An arginine stands out on this patch of the target, a long positive charge on a helix that otherwise shows mostly alanines, leucines and acids. The target is a polymerase nucleotidyl transferase domain-containing protein from Alphaproteobacteria, and the sequence used here may be one domain of it.

Target sequence: MTRDEVVAALRLHAELFTRFGVKGASLFGSVVRDEAKPMSDVDLMVEFLPGQPGGLFRYVELKHALEGVLGRPVDLITKNNIKPRLKERILAECLPVFGDEVCEA

That arginine is R11. Around it on the helices lie D4, E5, V7, A8, A9, L12, H13, E15 and R19, with G68, V69 and L70 on another helical stretch and M1, G71 and R72 in loops. So the site offers small greasy surface, a cluster of negative charge near D4 and E5, and a few positive charges.

The binder is a nanobody, whose three CDR loops usually do most of the gripping. Residues are counted straight along each chain, not by an antibody numbering scheme.

Starting nanobody: QVQLQESGGGLVQAGGSLRLSCAGSGRISEILLDAWFRQAPGKEREFVSSIFTRSGRIVYRDSVKGRFTIARDNAANAVYLQMNSLKPEDTAVYYCAANGSDSEESYWGQGTQVTVSS

This is the structural model for those sequences.
């Protein structure tokens, strides 16, 4: 899938993010650079509203729902769990696709 | 300005079939994704099916798999939803939607009513 195809799908499915309490979501990694191979995962960073998603099963459910609408594996990470060393790299290639900006330092 | 227009809705008995069509008009950028959504009264709008125009990849909501079929006619710039084995739970306004290559614009139709009587 190309960057434009992934962005188009995620933006059309914005209601999915709202359902799971996502405050904001951004792409990063090889898809954003247009370097994704046919088997590449889609790298997505999310920030949740306070008290969301409401447990590990809801987080996994969101991951599976995203995989279902994209037809590709999703590597889902939260902004709060990014290792400091990787944060600069992710923010440099961050592309917003839903809600509030999560790409800010 | 781009417009999408649904047709083919109506009243049908449970177990029946309908075929929805969505045609695009106006200045259409390259469409990357076509989709069908539906909304029943008092409920959130929900995804039904989508088709990626370049790869031909198709996605269905689980509750319609095996009953609904999405197809695109590139020559006609149209997308279709064949709905078989209809249930009262399928009653909703059905919307077609599309995203173009500029990715910031989503296009939505006005909706077509599908009513399935028991």
């Amino acid at each position: 899938m190309t960057r434009d195809e992934v962005v188009a799908a995620l933006r059309l499915h914005a209601e999915l993010f709202t359902r799971f309490g996502v405050k904001g979501a951004s792409l990063f990694g090889s898809v954003v650079r247009d370097e994704a191979k046919p088997m590449s995962d889609v790298d997505l960073m999310v920030e949740f509203l306070p008290g969301q998603p409401g447990g590990l099963f809801r987080y996994v459910e969101l991951k599976h729902a995203l995989e279902g609408v994209l037809g590709r594996p999703v590597d889902l990470i939260t902004k709060n769990n990014i290792k400091p060393r990787l944060k600069e790299r992710i923010l440099a290639e961050c592309l917003p696709v839903f809600g509030d900006e999560v790409c800010e330092a | 300005q781009v417009q999408l227009q649904e047709s083919g809705g109506g009243l049908v008995q449970a177990g029946g079939s309908l075929r929805l069509s969505c045609a695009g008009s106006g200045r259409i950028s390259e469409i990357l994704l076509d989709a069908w959504f539906r909304q029943a009264p008092g409920k959130e709008r929900e995804f039904v099916s989508s088709i990626f125009t370049r790869s031909g990849r198709i996605v269905y909501r689980d509750s319609v798999k095996g009953r609904f079929t999405i197809a695109r006619d590139n020559a006609a710039n149209a997308v279709y939803l064949q709905m078989n084995s209809l249930k009262p739970e399928d009653t909703a306004v059905y919307y077609c939607a599309a995203n173009g290559s500029d990715s910031e614009e989503s296009y939505w139709g006005q909706g077509t009513q599908v009513t399935v009587s028991s």

Every pose and every effect on binding below is a structure prediction model's reasonable guess, not a measurement. The model does not settle on a clear placement for the starting nanobody, so its contacts can't be read. Each mutant is compared with the running best, which at first is this starting design.

Q: What happens when L32→K in CDR1 is combined with R57→E in CDR2? One edit swaps a greasy side chain for a positive one, and the other reverses a charge.

A: Computed binding goes down, and the starting design remains the running best. Neither the old nor the new residues have a placement clear enough to interpret, so contacts can't explain the drop. With both edits made together, neither can be blamed alone.

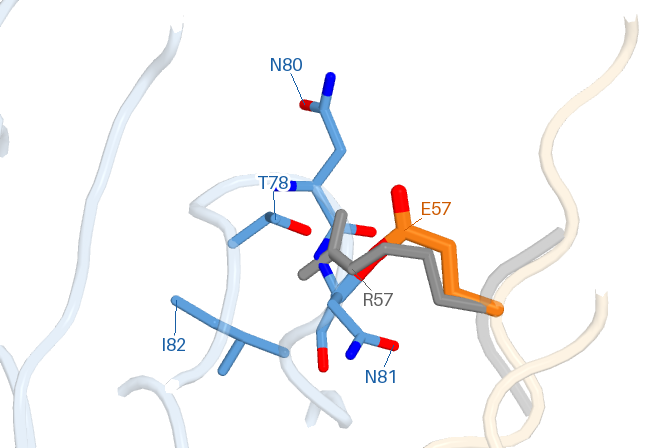
R57→E, with the old binder laid onto the new pose: the old side chain is gray, the new one orange, and target residues T78, N80, N81 and I82 are blue. Only one of the repeated predictions is pictured each time, with dashes for its possible hydrogen bonds; the text goes by what most predictions agree on, which may be fewer bonds.

Q: How does the nanobody respond to V59→H in CDR2 plus S106→Y in CDR3? Both edits bring in a larger ring, one of them in place of a purely greasy side chain.

A: The double mutant is predicted to bind more weakly, so it is set aside. Once again the model commits to no clear pose before or after, and the contacts offer no reason. The result counts against the pair, not against either ring by itself.

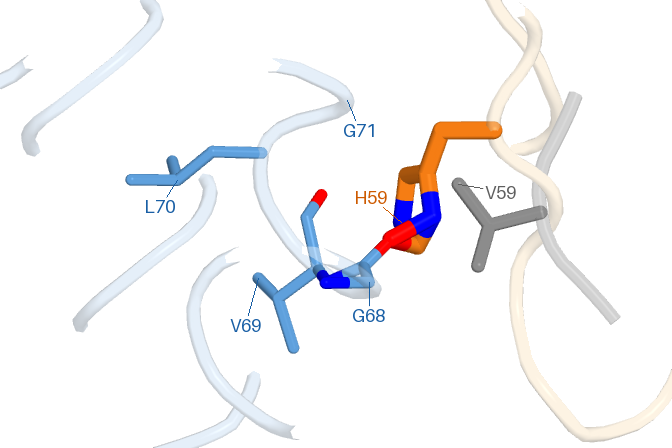
V59→H, shown with target residues G68, V69, L70 and G71.

Q: What does D102→N do in CDR3? The side chain keeps nearly the same size but loses its negative charge.

A: Computed binding goes up, and N102 joins the running best. The new asparagine makes no lasting contact with the target, so a direct grip doesn't account for the gain. One possible reason is that it thins out the negative charge in a loop that also carries E104 and E105.

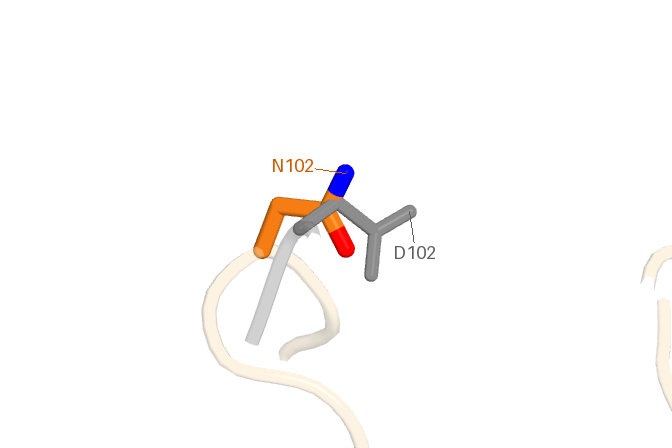
D102→N, with no target residue close enough to be drawn.

Q: Next door in CDR3, what does S103→E do? It replaces a small polar side chain with a longer, negatively charged one.

A: This mutant is predicted to bind much more weakly, and the running best keeps S103. That serine only grazes the target's R11, while E103 comes without a dependable pose. An acid near an arginine should be welcome on charge alone, so the contacts leave this large loss unexplained.

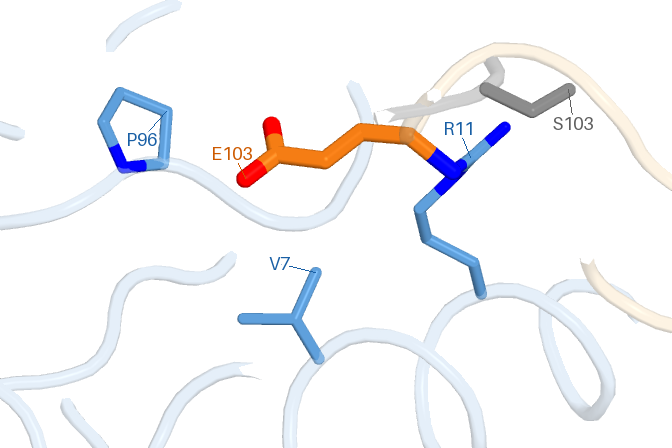
S103→E, shown with target residues V7, R11 and P96.

Q: Can S106 in CDR3 take one more methyl group? The edit is S106→T, which keeps the hydroxyl.

A: Computed binding goes down sharply, and S106 stays. The serine has only light contact with the target's R11 and L12, and with threonine the placement is no longer clear. The added bulk may be awkward here, though such slight contacts don't really explain so large a drop.

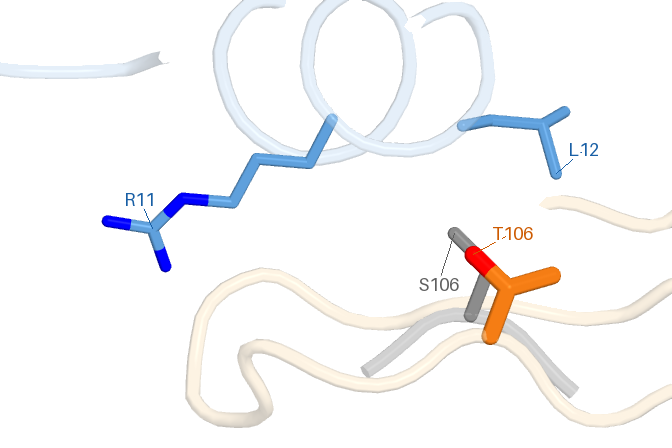
S106→T, shown with target residues R11 and L12.

Q: What if the greasy side chain at position 32 in CDR1 becomes small and polar, through L32→S?

A: The mutant is predicted to bind far more weakly, so L32 is kept. In the running best, L32 lies against the target's D4 and A8. S32 has no dependable placement there, probably because serine offers much less greasy surface to cover the alanine.

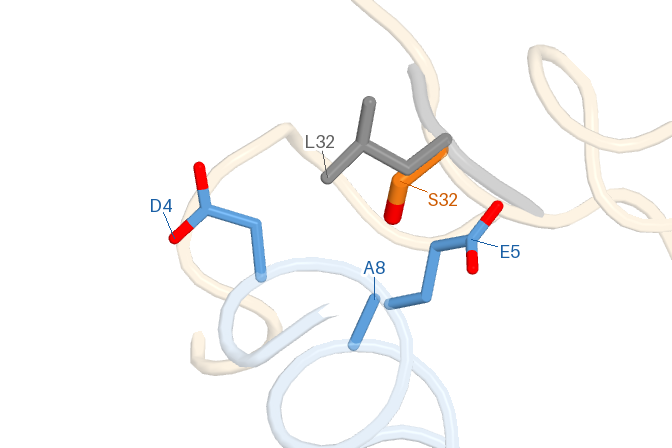
L32→S, laid onto the earlier design's pose, with target residues D4, E5 and A8.

Q: What comes of adding one charge of each sign, with S50→D in CDR2 and S101→R in CDR3?

A: Computed binding goes down, and both serines remain. D50 keeps the light touch on the target's V69 and adds another on H13. At position 101 more is lost: S101 sits against D4 and V7, and its backbone hydrogen-bonds to R11, whereas R101 merely brushes D4. That loss may outweigh any attraction between arginine and D4, but the two edits can't be separated.

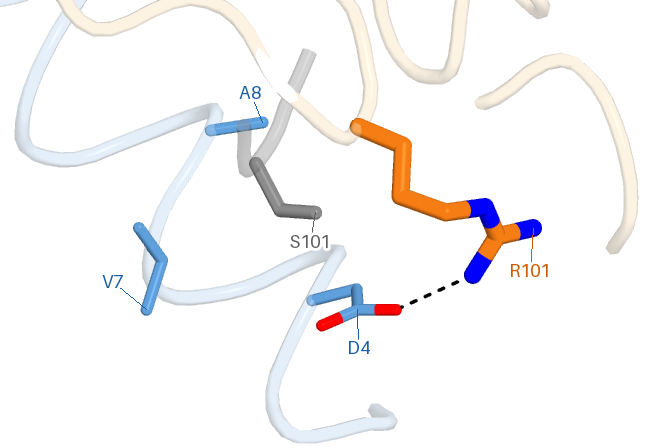
S101→R, shown with target residues D4, V7 and A8.

Q: Can an aromatic ring replace the arginine in CDR2? This mutant carries R57→Y.

A: It is predicted to bind much more weakly, and R57 stays in the running best. R57 rests on the target's M1, and its side chain hydrogen-bonds to the backbone of L70. No reliable pose survives with Y57. Tyrosine is probably a poor substitute for arginine's long, charged side chain, which can form several hydrogen bonds.

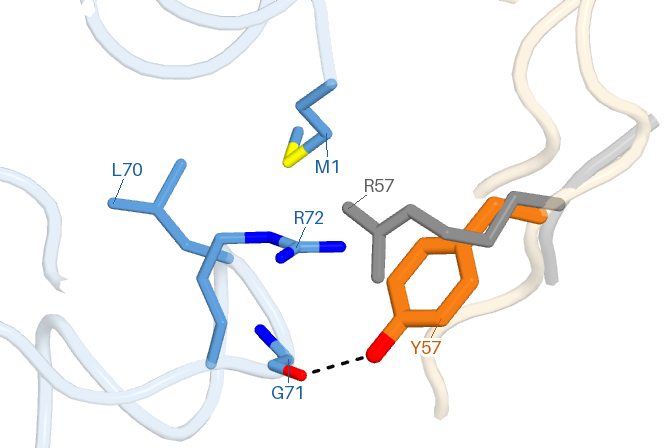
R57→Y, shown with target residues M1, L70, G71 and R72.

Q: How does a subtle CDR1 change pair with a trimmed CDR3 side chain? The edits are L32→I, which only reshapes a greasy group, and N99→A, which removes a polar one.

A: Computed binding goes up, and the running best now carries I32 and A99. I32 keeps its predecessor's contacts with the target's D4 and A8. N99 had hydrogen-bonded to the backbone of A8 and leaned on L12, while A99 simply sits against A8. Perhaps a small greasy group suits that alanine well enough to offset the lost hydrogen bond, but the gain belongs to the pair.

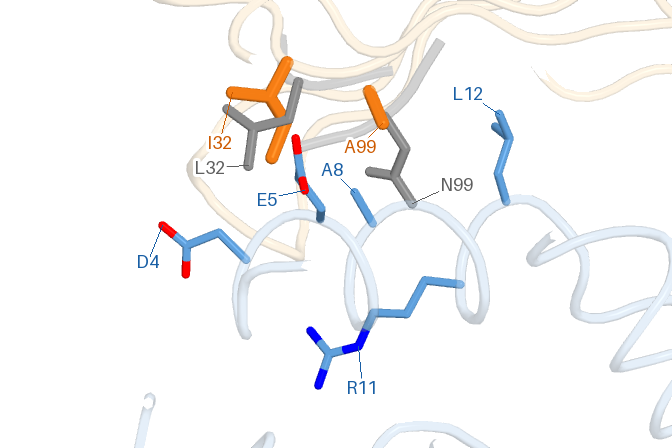
L32→I and N99→A, shown with target residues D4, E5, A8, R11 and L12.

Q: What does a negative charge do at position 32, with I32→D in CDR1?

A: Computed binding goes down steeply, and I32 stays. The isoleucine is nestled against the target's D4 and A8, but the aspartate has no trustworthy pose. The likely reason is charge: an acid here would face D4, with E5 close by, and like charges repel.

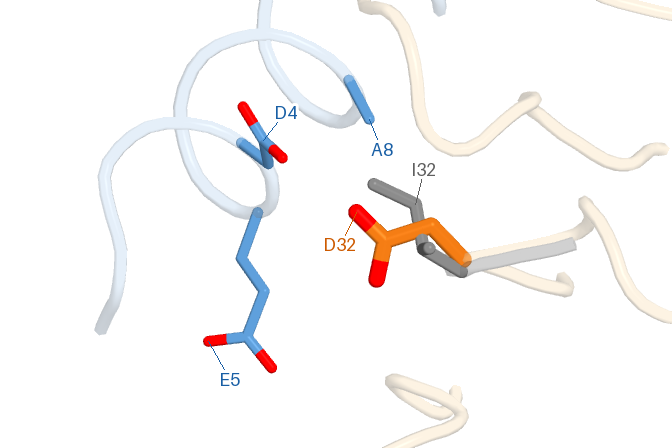
I32→D, laid onto the earlier design's pose, with target residues D4, E5 and A8.

Q: Does the nanobody need two of its serine hydroxyls? S55→A in CDR2 and S106→A in CDR3 remove both.

A: The double mutant is predicted to bind more weakly, so both serines are kept. S55 hydrogen-bonds to the target's E5, and A55 is left with only a slight touch. A106 still rests on L12, as S106 did, and the backbone of S103 even gains a hydrogen bond to R11. The lost bond to E5 is the likelier cause, though the edits were not tried apart.

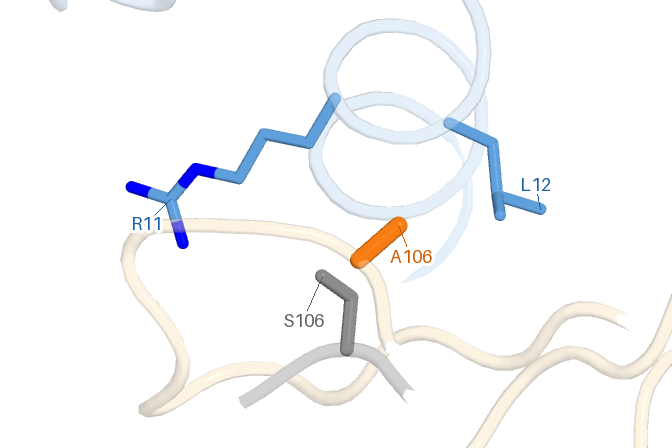
S106→A, shown with target residues R11 and L12.

Q: What if R54 in CDR2 gives up its charge for a greasy side chain, as R54→L?

A: Computed binding goes down by a large margin, and R54 remains. Its only contact is a glancing one with the target's D4, and L54 has no clear placement. Losing a positive charge beside an acidic patch may matter more than that faint contact suggests.

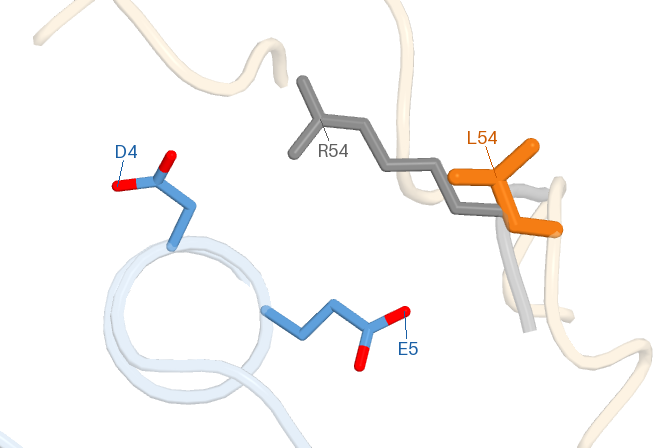
R54→L, shown with target residues D4 and E5.

Q: What does E104→Y do in CDR3? It trades a negative charge for a large ring with a hydroxyl.

A: The mutant is predicted to bind more tightly, and Y104 enters the running best. E104 barely reached the target's R11. Y104 hydrogen-bonds to D4 and lies against D4, V7, A8 and R11. As this is a single edit, the gain is its own, and the broad aromatic surface is a reasonable explanation.

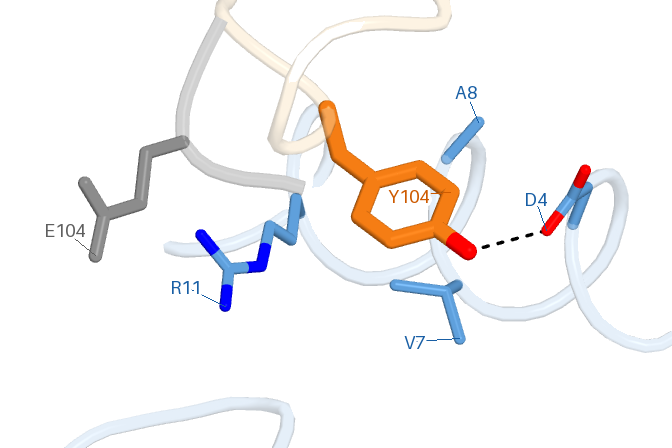
E104→Y, with the old binder laid onto the new pose and target residues D4, V7, A8 and R11.

Q: What happens when two CDR2 side chains change together, F52→K and R57→V? A ring becomes a positive charge, and a positive charge becomes a short greasy group.

A: Computed binding goes down heavily, and neither edit is kept. F52 covers the target's M1, E5 and A9. R57 sits on M1, G71 and R72, and its side chain hydrogen-bonds to the backbone of L70 and G71. The model finds no firm pose for K52 or V57. Valine can't make arginine's hydrogen bonds, but how much each edit costs stays unknown.

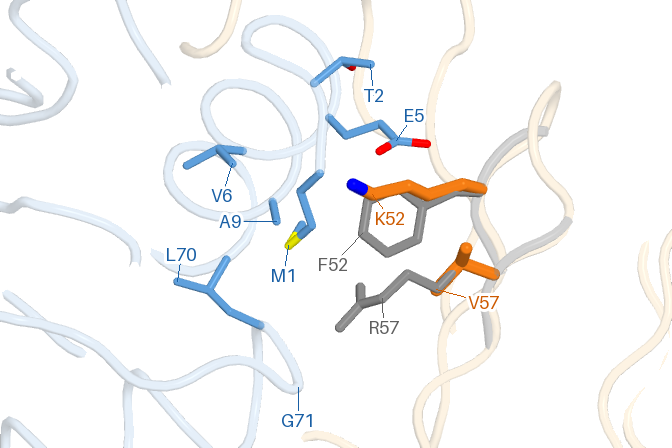
R57→V and F52→K, laid onto the earlier design's pose, with target residues M1, T2, E5, V6, A9, L70 and G71.

Q: What if F52 in CDR2 keeps its ring and gains a hydroxyl, F52→Y, while CDR3 receives S103→E?

A: Computed binding goes up, and both edits join the running best. Y52 covers the target's M1, E5 and A9 just as F52 did, and E103 touches R11 as lightly as S103 did, so the contacts don't show where the gain comes from. S103→E was strongly unfavorable earlier, when position 104 was still a glutamate. With Y104 there instead, the loop is less crowded with negative charge, which may be why E103 is now tolerated.

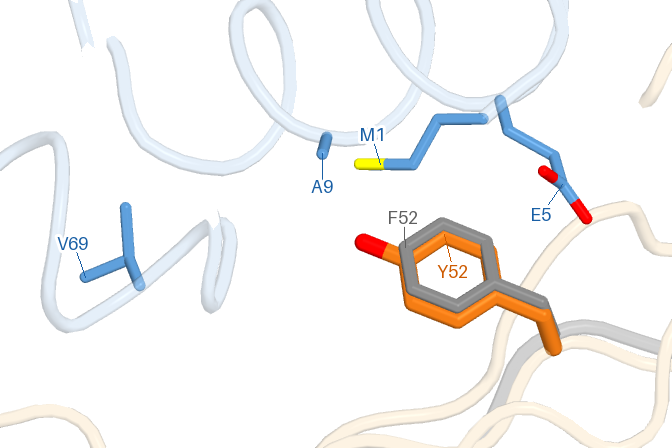
F52→Y, shown with target residues M1, E5, A9 and V69.

Q: Is there room for larger greasy side chains in CDR3, with A97→F and A99→M?

A: The double mutant is predicted to bind far more weakly, and both alanines stay. F97 still meets the target's L12, and M99 still meets A8. Elsewhere the binder seems to shift: L33 loses A9, F37 loses H13 and E44 loses R19, despite new contacts from F47, R54 and S55. Added bulk probably disturbs a close fit.

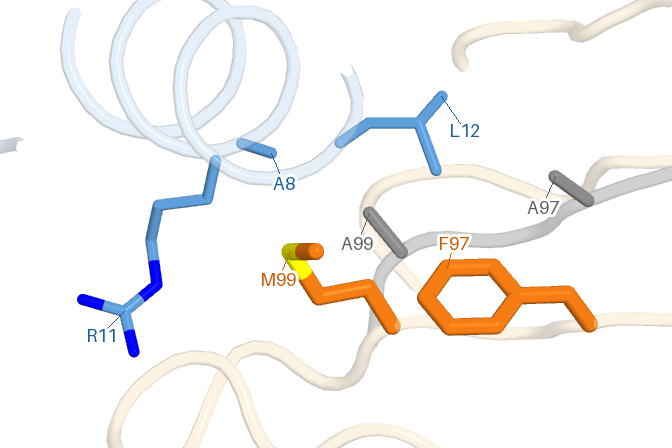
A99→M and A97→F, shown with target residues A8, R11 and L12.

The overall best design is therefore the running best with I32, Y52, A99, N102, E103 and Y104. Its computed binding is far better than the starting nanobody's, and the model now places it with confidence.

Final nanobody: QVQLQESGGGLVQAGGSLRLSCAGSGRISEIILDAWFRQAPGKEREFVSSIYTRSGRIVYRDSVKGRFTIARDNAANAVYLQMNSLKPEDTAVYYCAAAGSNEYESYWGQGTQVTVSS

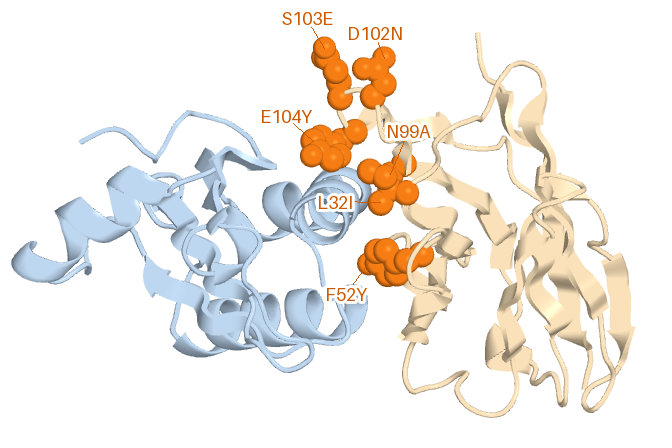
The whole final complex, with the target pale blue, the binder pale orange, and the side chains that differ from the start shown as orange spheres.

What does this target want from a binder? The predictions favor a greasy, branched side chain at position 32, against the target's D4 and A8; serine and aspartate both fare badly there. They favor a tyrosine at 104, the clearest single gain with visible contacts, and an aromatic ring at 52 over M1, E5 and A9, though position 52 was only ever changed alongside another residue.

Arginine looks like the right choice at 57, where it reaches the backbone of L70 and G71. Tyrosine alone fails there, and glutamate and valine fail in company. R54 also seems worth keeping, probably for its charge near D4. S55 is best left able to hydrogen-bond to E5, a more tentative lesson because its removal came paired with another edit.

Close to A8 and L12, small side chains at 99 and 97 appear to fit, and large ones are a risk. At 106, serine outdoes threonine, and the alanine and tyrosine versions also lose, each in a pair. Extra acids in CDR3 call for care: removing one at 102 helps, while E103 hurts or is tolerated depending on the rest of the design.

In the framework, E44 forms a salt bridge with R19 and R45 one with E15, while L33 in CDR1 and F47 add greasy contact. None of these four was edited, so their importance is inferred from the final pose alone.